Comparing nanobody variants against a sulfur carrier protein

The target is the molybdopterin synthase sulfur carrier subunit from Rhodopirellula.

Target sequence: MNEPRSIEVLLFAGASEAADGADRVIVQSHENTTASDLMKQLADQYAALAPLAQRSRLAIDQKYVSPSHVIQPGAEVALIPPVSGG

Starting nanobody, numbered sequentially rather than by an antibody scheme: QLQLVESGGGLVQAGGSLRLSCTASGFSLLMGWFRQGPGKEREFVASIVWDIGRTYYADSVKGRFTISRDNAKNTLYLQMNSLKSEDTAVYYCAAITSNLVRNYYDESSYDYWGKGTRVTVSS

This is the structural model for those sequences.
Amino acid sequence: MNEPRSIEVLLFAGASEAADGADRVIVQSHENTTASDLMKQLADQYAALAPLAQRSRLAIDQKYVSPSHVIQPGAEVALIPPVSGG
Amino acid sequence: QLQLVESGGGLVQAGGSLRLSCTASGFSLLMGWFRQGPGKEREFVASIVWDIGRTYYADSVKGRFTISRDNAKNTLYLQMNSLKSEDTAVYYCAAITSNLVRNYYDESSYDYWGKGTRVTVSS
């Protein structure tokens, strides 16, 4: 059974720019949310981030994780966009 | 139709303490406190992400105010210590009920508001 649980996602570089300078978003999710679940939620629920979600990775506690990685309570979650030539 | 009812306001001397309460008729993703002092714009005070307890504070109140909540009573609290005359304001409880929050400090992000409770800090 998946209980509701919010996840705080830190935004850097192009992700922050896409969010009008915001340094984080808070998303209502659930226990047992995986990295791929969260990416899908961000793309579905935040149109400004949707283009980046396909090209970005999640870092959890400063390490890239697999799509199946389950996000634990208290984990530091960050959306890491690709390096731009810009 | 979320309803928010503040209580606990009053007159208090500088250096004193006061605890505000806000009872909510339903759940929200994030709840917070704003205040409006005489002749000033309404400003962010503090907020809490309801289910995980993550808190945020305006710099002017850090170390003096503590936001908390009681899930069983569906009630938000603001403990205000070391009160100063500049804390005099009407304090509003506010909530965000959408499933995503970007700007917790911006009053335009909040969907529901209480009527406010007045706090007066005298010298």

Nothing here is measured; every structure and outcome is a computed prediction.

Round 1 changes the binder's S to R at position 98 and N to P at position 99. Against the starting design, this variant ties on predicted affinity. Neither residue at 98 makes a lasting contact. Proline keeps the backbone hydrogen bond from 99 to target Q28 and adds contact with target Q45, to no evident benefit. The start remains the current lead.

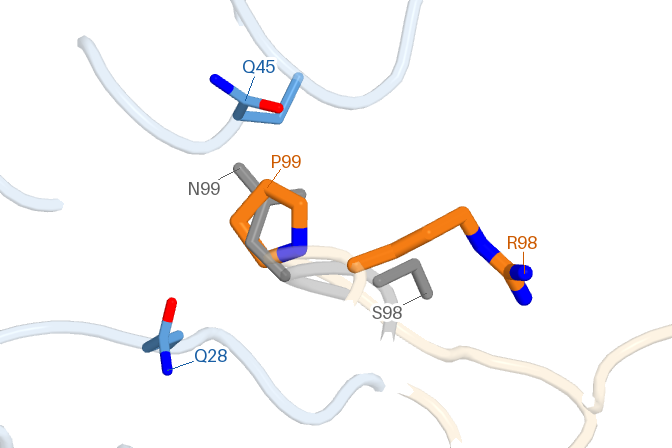
S to R at position 98 and N to P at position 99 near target Q28 and Q45, with old side chains gray, new ones orange and target residues blue. Only one of the repeated predictions is pictured each time, with dashes for its possible hydrogen bonds; some don't hold up in repeat predictions, and the text doesn't count them.

Round 2 tries L to V at position 30, and the binder is expected to bind less tightly. L30 only grazes target I26, yet the valine variant cannot be placed reliably on the target. Leucine may support the binder's own loop shape.

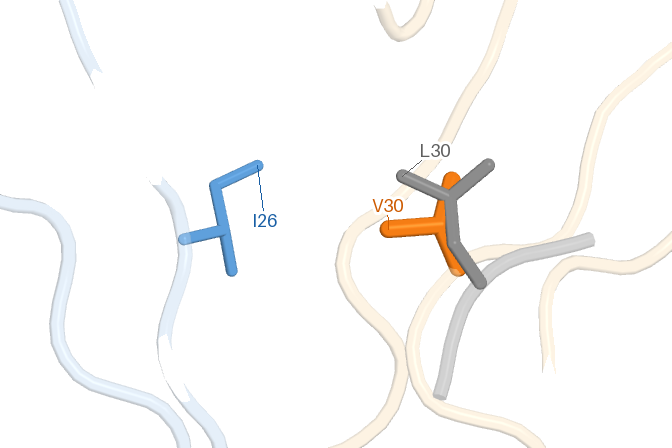
L to V at position 30, with target I26.

Round 3 introduces L to T at position 29, producing a predicted gain in binding. Leucine rests against target Q28, whereas the smaller, polar threonine just brushes target S6 and Q28. Binder L100 also loses contact with target V27, so the contacts do not explain the gain. This variant becomes the current lead.

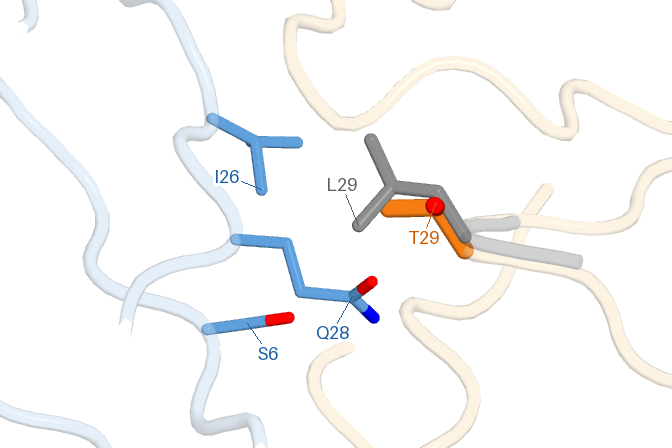
L to T at position 29, with target S6, I26 and Q28.

Round 4 changes S to G at position 98, and the variant should bind as well as the current lead in the modelling. Like serine and arginine, glycine finds no steady partner here, suggesting this side chain matters little. Serine stays.

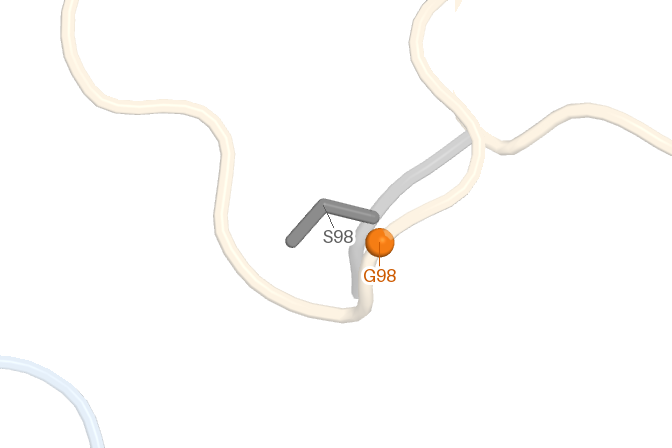
S to G at position 98, with no target residue close enough to draw.

Round 5 tests L to I at position 100, which ties with the current lead on computed affinity. Both residues lie against target Q45 and Y46, and isoleucine also reaches target V27. These equally sized hydrophobic side chains seem interchangeable here, and leucine is kept.

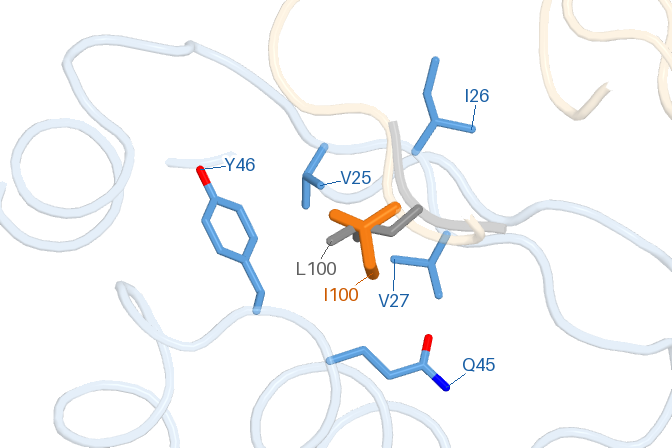
L to I at position 100, with target V27, Q45 and Y46.

Round 6 changes Y to R at position 105, and the binder is expected to bind more tightly. Tyrosine skims target D20, G21 and A22, while arginine holds no stable contact. Elsewhere, binder Y56 gains a hydrogen bond to target R24, and binder N103 settles against target A22. Those additions may help, as may a positive charge near the target's acidic D20 and D23. R105 joins T29 in the current lead.

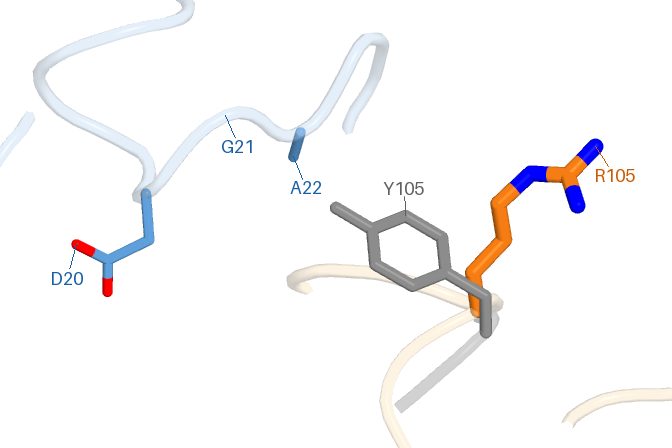
Y to R at position 105, with target D20, G21 and A22.

Round 7 combines V to G at position 49 with Y to R at position 56, producing a large loss in predicted binding. In the current lead, both residues touch target I26, and Y56 also lies along target R24 and hydrogen bonds to it and to target E8. The variant has no dependable binding pose. Glycine removes hydrophobic surface and arginine could repel target R24, but the two effects cannot be separated.

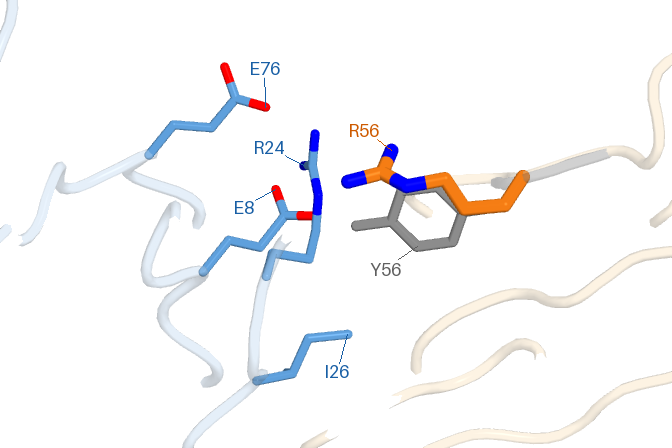
Y to R at position 56, overlaid on the earlier design's pose, with target E8, R24, I26 and E76.

Round 8 tries V to I at position 49, which is predicted to bind as well as the current lead. The larger side chain keeps target I26 and reaches target E8, while binder Y56 loses its hydrogen bond to target R24. The changes may offset each other, and valine stays.

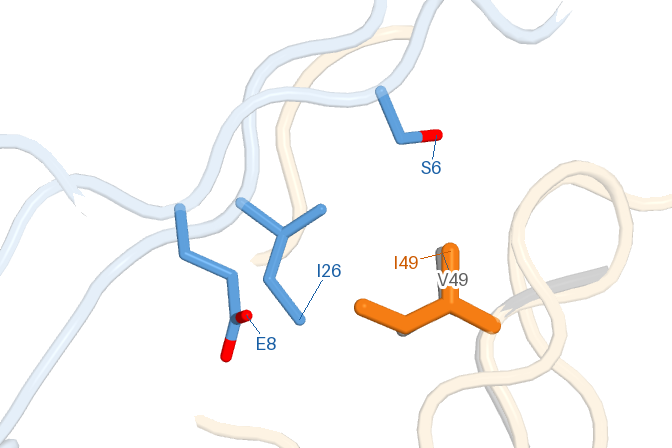
V to I at position 49, with target S6, E8 and I26.

Round 9 pairs N to F at position 99 with R to I at position 102. Against the current lead, the variant loses heavily on predicted affinity. F99 preserves the backbone hydrogen bond and packing with target Q28, and I102 keeps target Y46 while adding target V25. However, binder Y56 loses its hydrogen bond to target R24, and binder N103 leaves target A22. The added hydrophobic contact apparently cannot compensate, though neither mutation can be blamed alone.

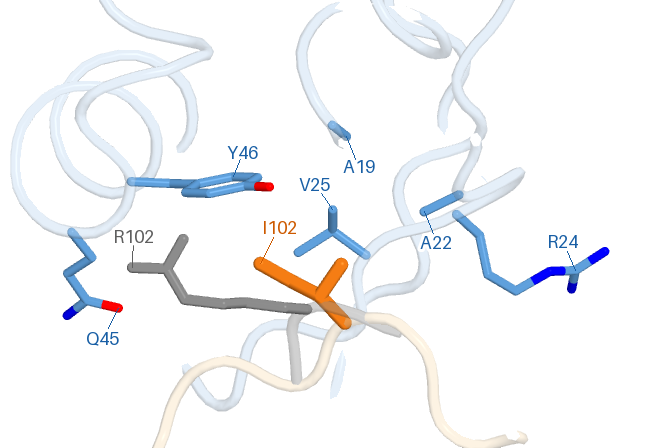
R to I at position 102, with target residues including V25, Q45 and Y46.

Round 10 changes T to I at position 29 and D to R at position 106. With both, the binder is expected to bind more tightly. I29 rests against target Q28, which threonine only brushes. Where D106 has no steady partner, R106 forms a salt bridge with target D20 and a hydrogen bond to its backbone. Binder Y104 gains a hydrogen bond to target D23, although binder V49 loses target I26. Swapping a negative charge for a positive one beside an acidic loop makes chemical sense, but neither mutation is tested alone. Both enter the current lead.

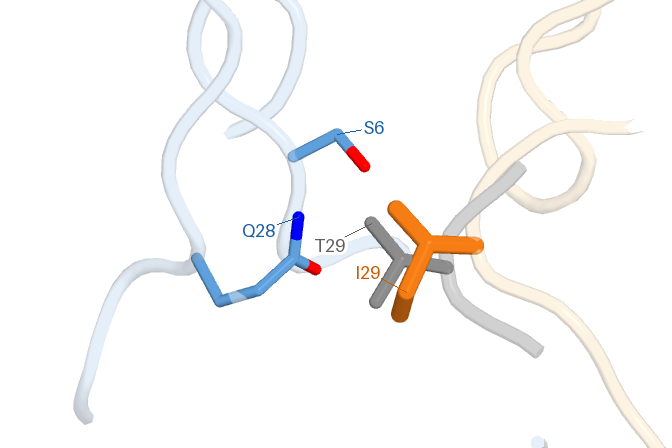
T to I at position 29, with target S6 and Q28.

Round 11 introduces L to V at position 100, producing a loss in computed binding. Leucine spans target Q45 and Y46, while valine reaches only Q45. Binder V49 regains target I26, but that is not enough. Since isoleucine is tolerated at 100, the likely problem is valine's smaller size rather than its branching.

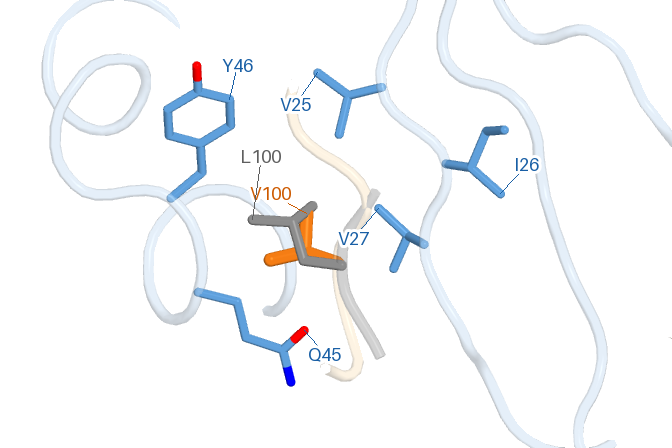
L to V at position 100, with target V27, Q45 and Y46.

Round 12 tests D to Q at position 51, and the modelled variant should bind far less tightly than the current lead. Aspartate touches target P4 and hydrogen bonds to the backbone of target R5 and S6, as well as the S6 side chain. Of these, glutamine keeps only the side-chain bond. The pose shifts, rearranging the contacts of binder I29, I52 and R54. A short carboxylate seems well suited to anchoring this stretch of backbone, a job the longer, neutral amide does not take over.

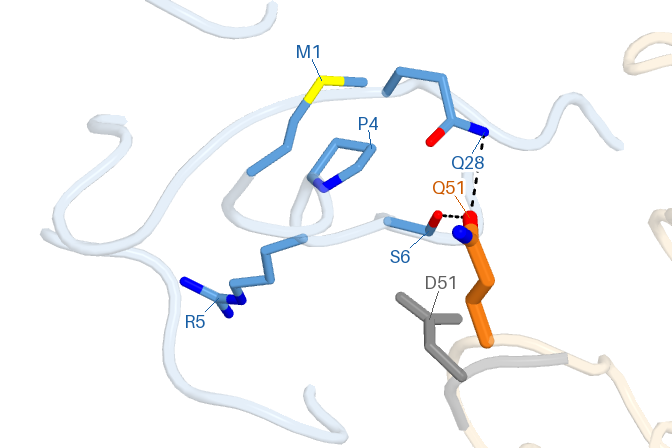
D to Q at position 51, with target residues including P4, R5 and S6.

Round 13 changes N to S at position 103, which loses to the current lead on predicted affinity. Asparagine sits against target A22, which the shorter serine hardly reaches. Binder V49 and Y56 gain contact with target I26, but binder D51 loses target P4 and R5, and binder I52 loses target G74. Asparagine may therefore help seat the wider interface.

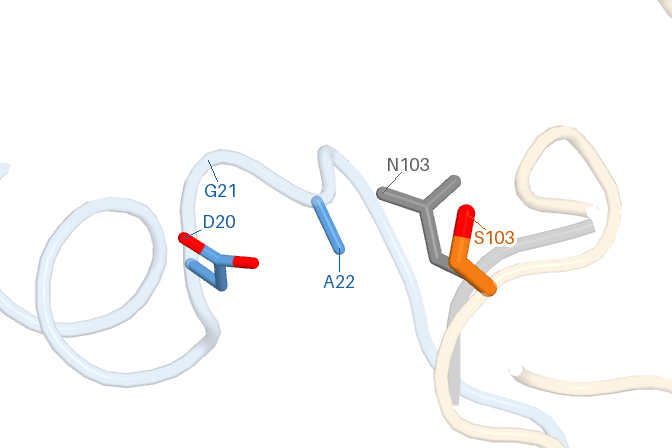
N to S at position 103, with target D20, G21 and A22.

Round 14 tries L to Q at position 100, and the binder is expected to bind much less tightly. Leucine's contacts with target Q45 and Y46 give way to a complex with no reliable pose. Glutamine has the length but carries a polar tip. Together with isoleucine and valine, this suggests the position needs both sufficient size and hydrophobic character.

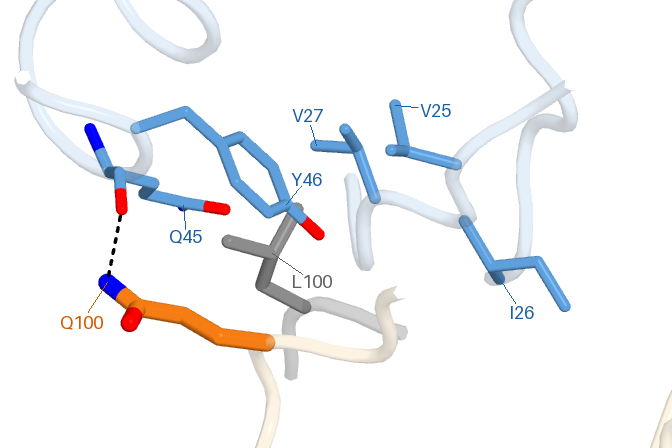
L to Q at position 100, with target V27, Q45 and Y46.

Round 15 introduces Y to W at position 104, producing a large predicted loss in binding. Tyrosine lies against target D23 and R24 and hydrogen bonds to D23. Tryptophan keeps R24 but trades D23 for target I26. Binder N99 and V101 gain backbone hydrogen bonds to target Y46, while binder D51 loses target P4 and R5, and binder R54 loses target E76. The bulkier ring, lacking tyrosine's hydroxyl, probably changes how the whole binder sits.

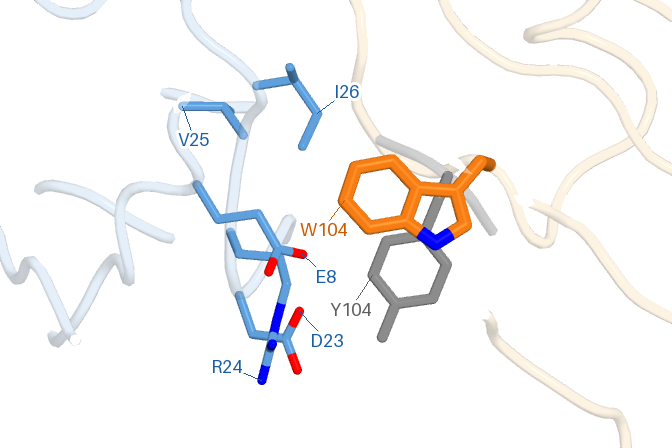
Y to W at position 104, with target residues including D23, R24 and I26.

Round 16 changes R to G at position 105, and the variant is predicted to bind less tightly than the current lead. Arginine only grazes target D23, and glycine makes no lasting contact. Binder V49 and Y56 gain target I26, but the hydrogen bonds from binder Y56 to target R24 and binder Y104 to target D23 disappear. Arginine's advantage over both tyrosine and glycine fits a longer-range attraction to the acidic loop, and glycine may also loosen the binder's backbone.

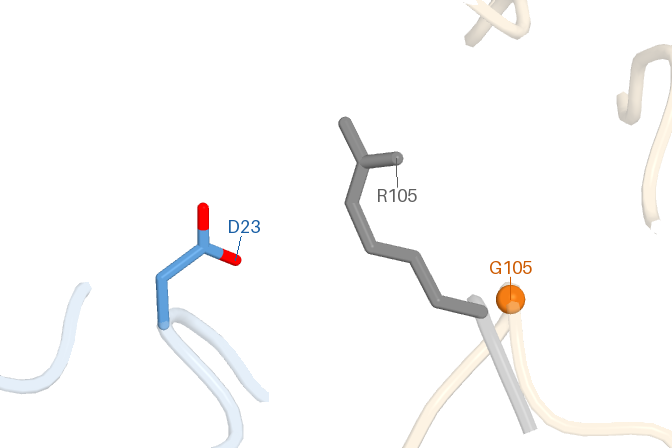
R to G at position 105, with target D23.

Round 17 tests R to L at position 102, which loses by a wide margin to the current lead on computed affinity. Both side chains contact target Y46, but leucine cannot supply arginine's hydrogen bond to the backbone of target Q45. Binder D51 again loses target P4 and R5, and relief of the like-charge pairing between binder R54 and target R24 does not make up for it. As round 9 also suggests, hydrophobic contact alone seems insufficient here.

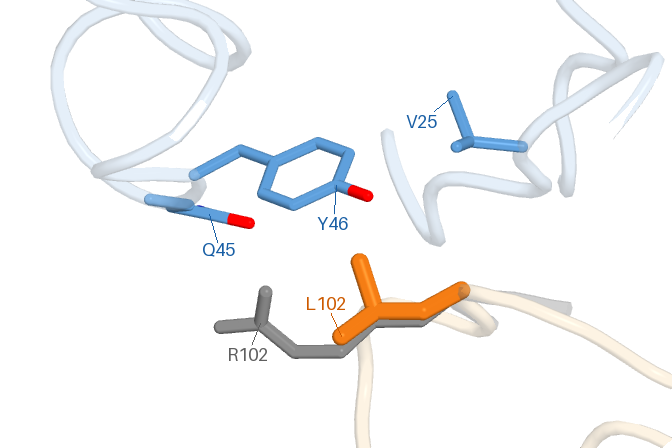
R to L at position 102, with target V25, Q45 and Y46.

The best design overall comes from round 10 and is predicted to bind far more tightly than the start. It differs by L to I at position 29, Y to R at position 105 and D to R at position 106.

Final sequence: QLQLVESGGGLVQAGGSLRLSCTASGFSILMGWFRQGPGKEREFVASIVWDIGRTYYADSVKGRFTISRDNAKNTLYLQMNSLKSEDTAVYYCAAITSNLVRNYRRESSYDYWGKGTRVTVSS

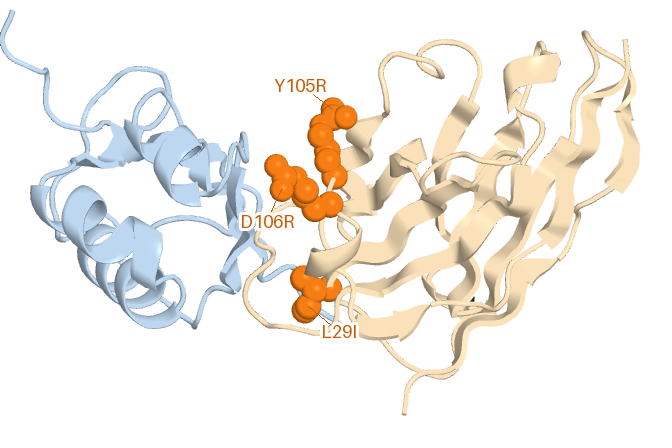
The whole final complex, with the target pale blue, the binder pale orange and the side chains that differ from the start as orange spheres.

The predictions favor a binder that holds the target's strands with well-placed polar groups. Binder D51 hydrogen bonds to target R5 and S6, binder R54 forms a salt bridge with target E8, and binder Y56 links target E8 and R24. Binder V101 pairs its backbone with target I26, while binder I29 and N99 meet target Q28. Against target Q45 and Y46, the preferred residues are a leucine-sized hydrophobic side chain at binder position 100 and arginine at 102. Along the target's acidic loop from D20 to D23, they are asparagine at binder position 103, tyrosine at 104 and arginines at 105 and 106, the latter tested only alongside I29.

Binder position 98 appears tolerant, and 49 accepts valine or isoleucine. The predictions argue against shortening the side chains at 30, 100 or 103, and against glutamine at 51 or 100, a purely hydrophobic residue at 102, tryptophan at 104, glycine at 105, or glycine at 49 combined with arginine at 56.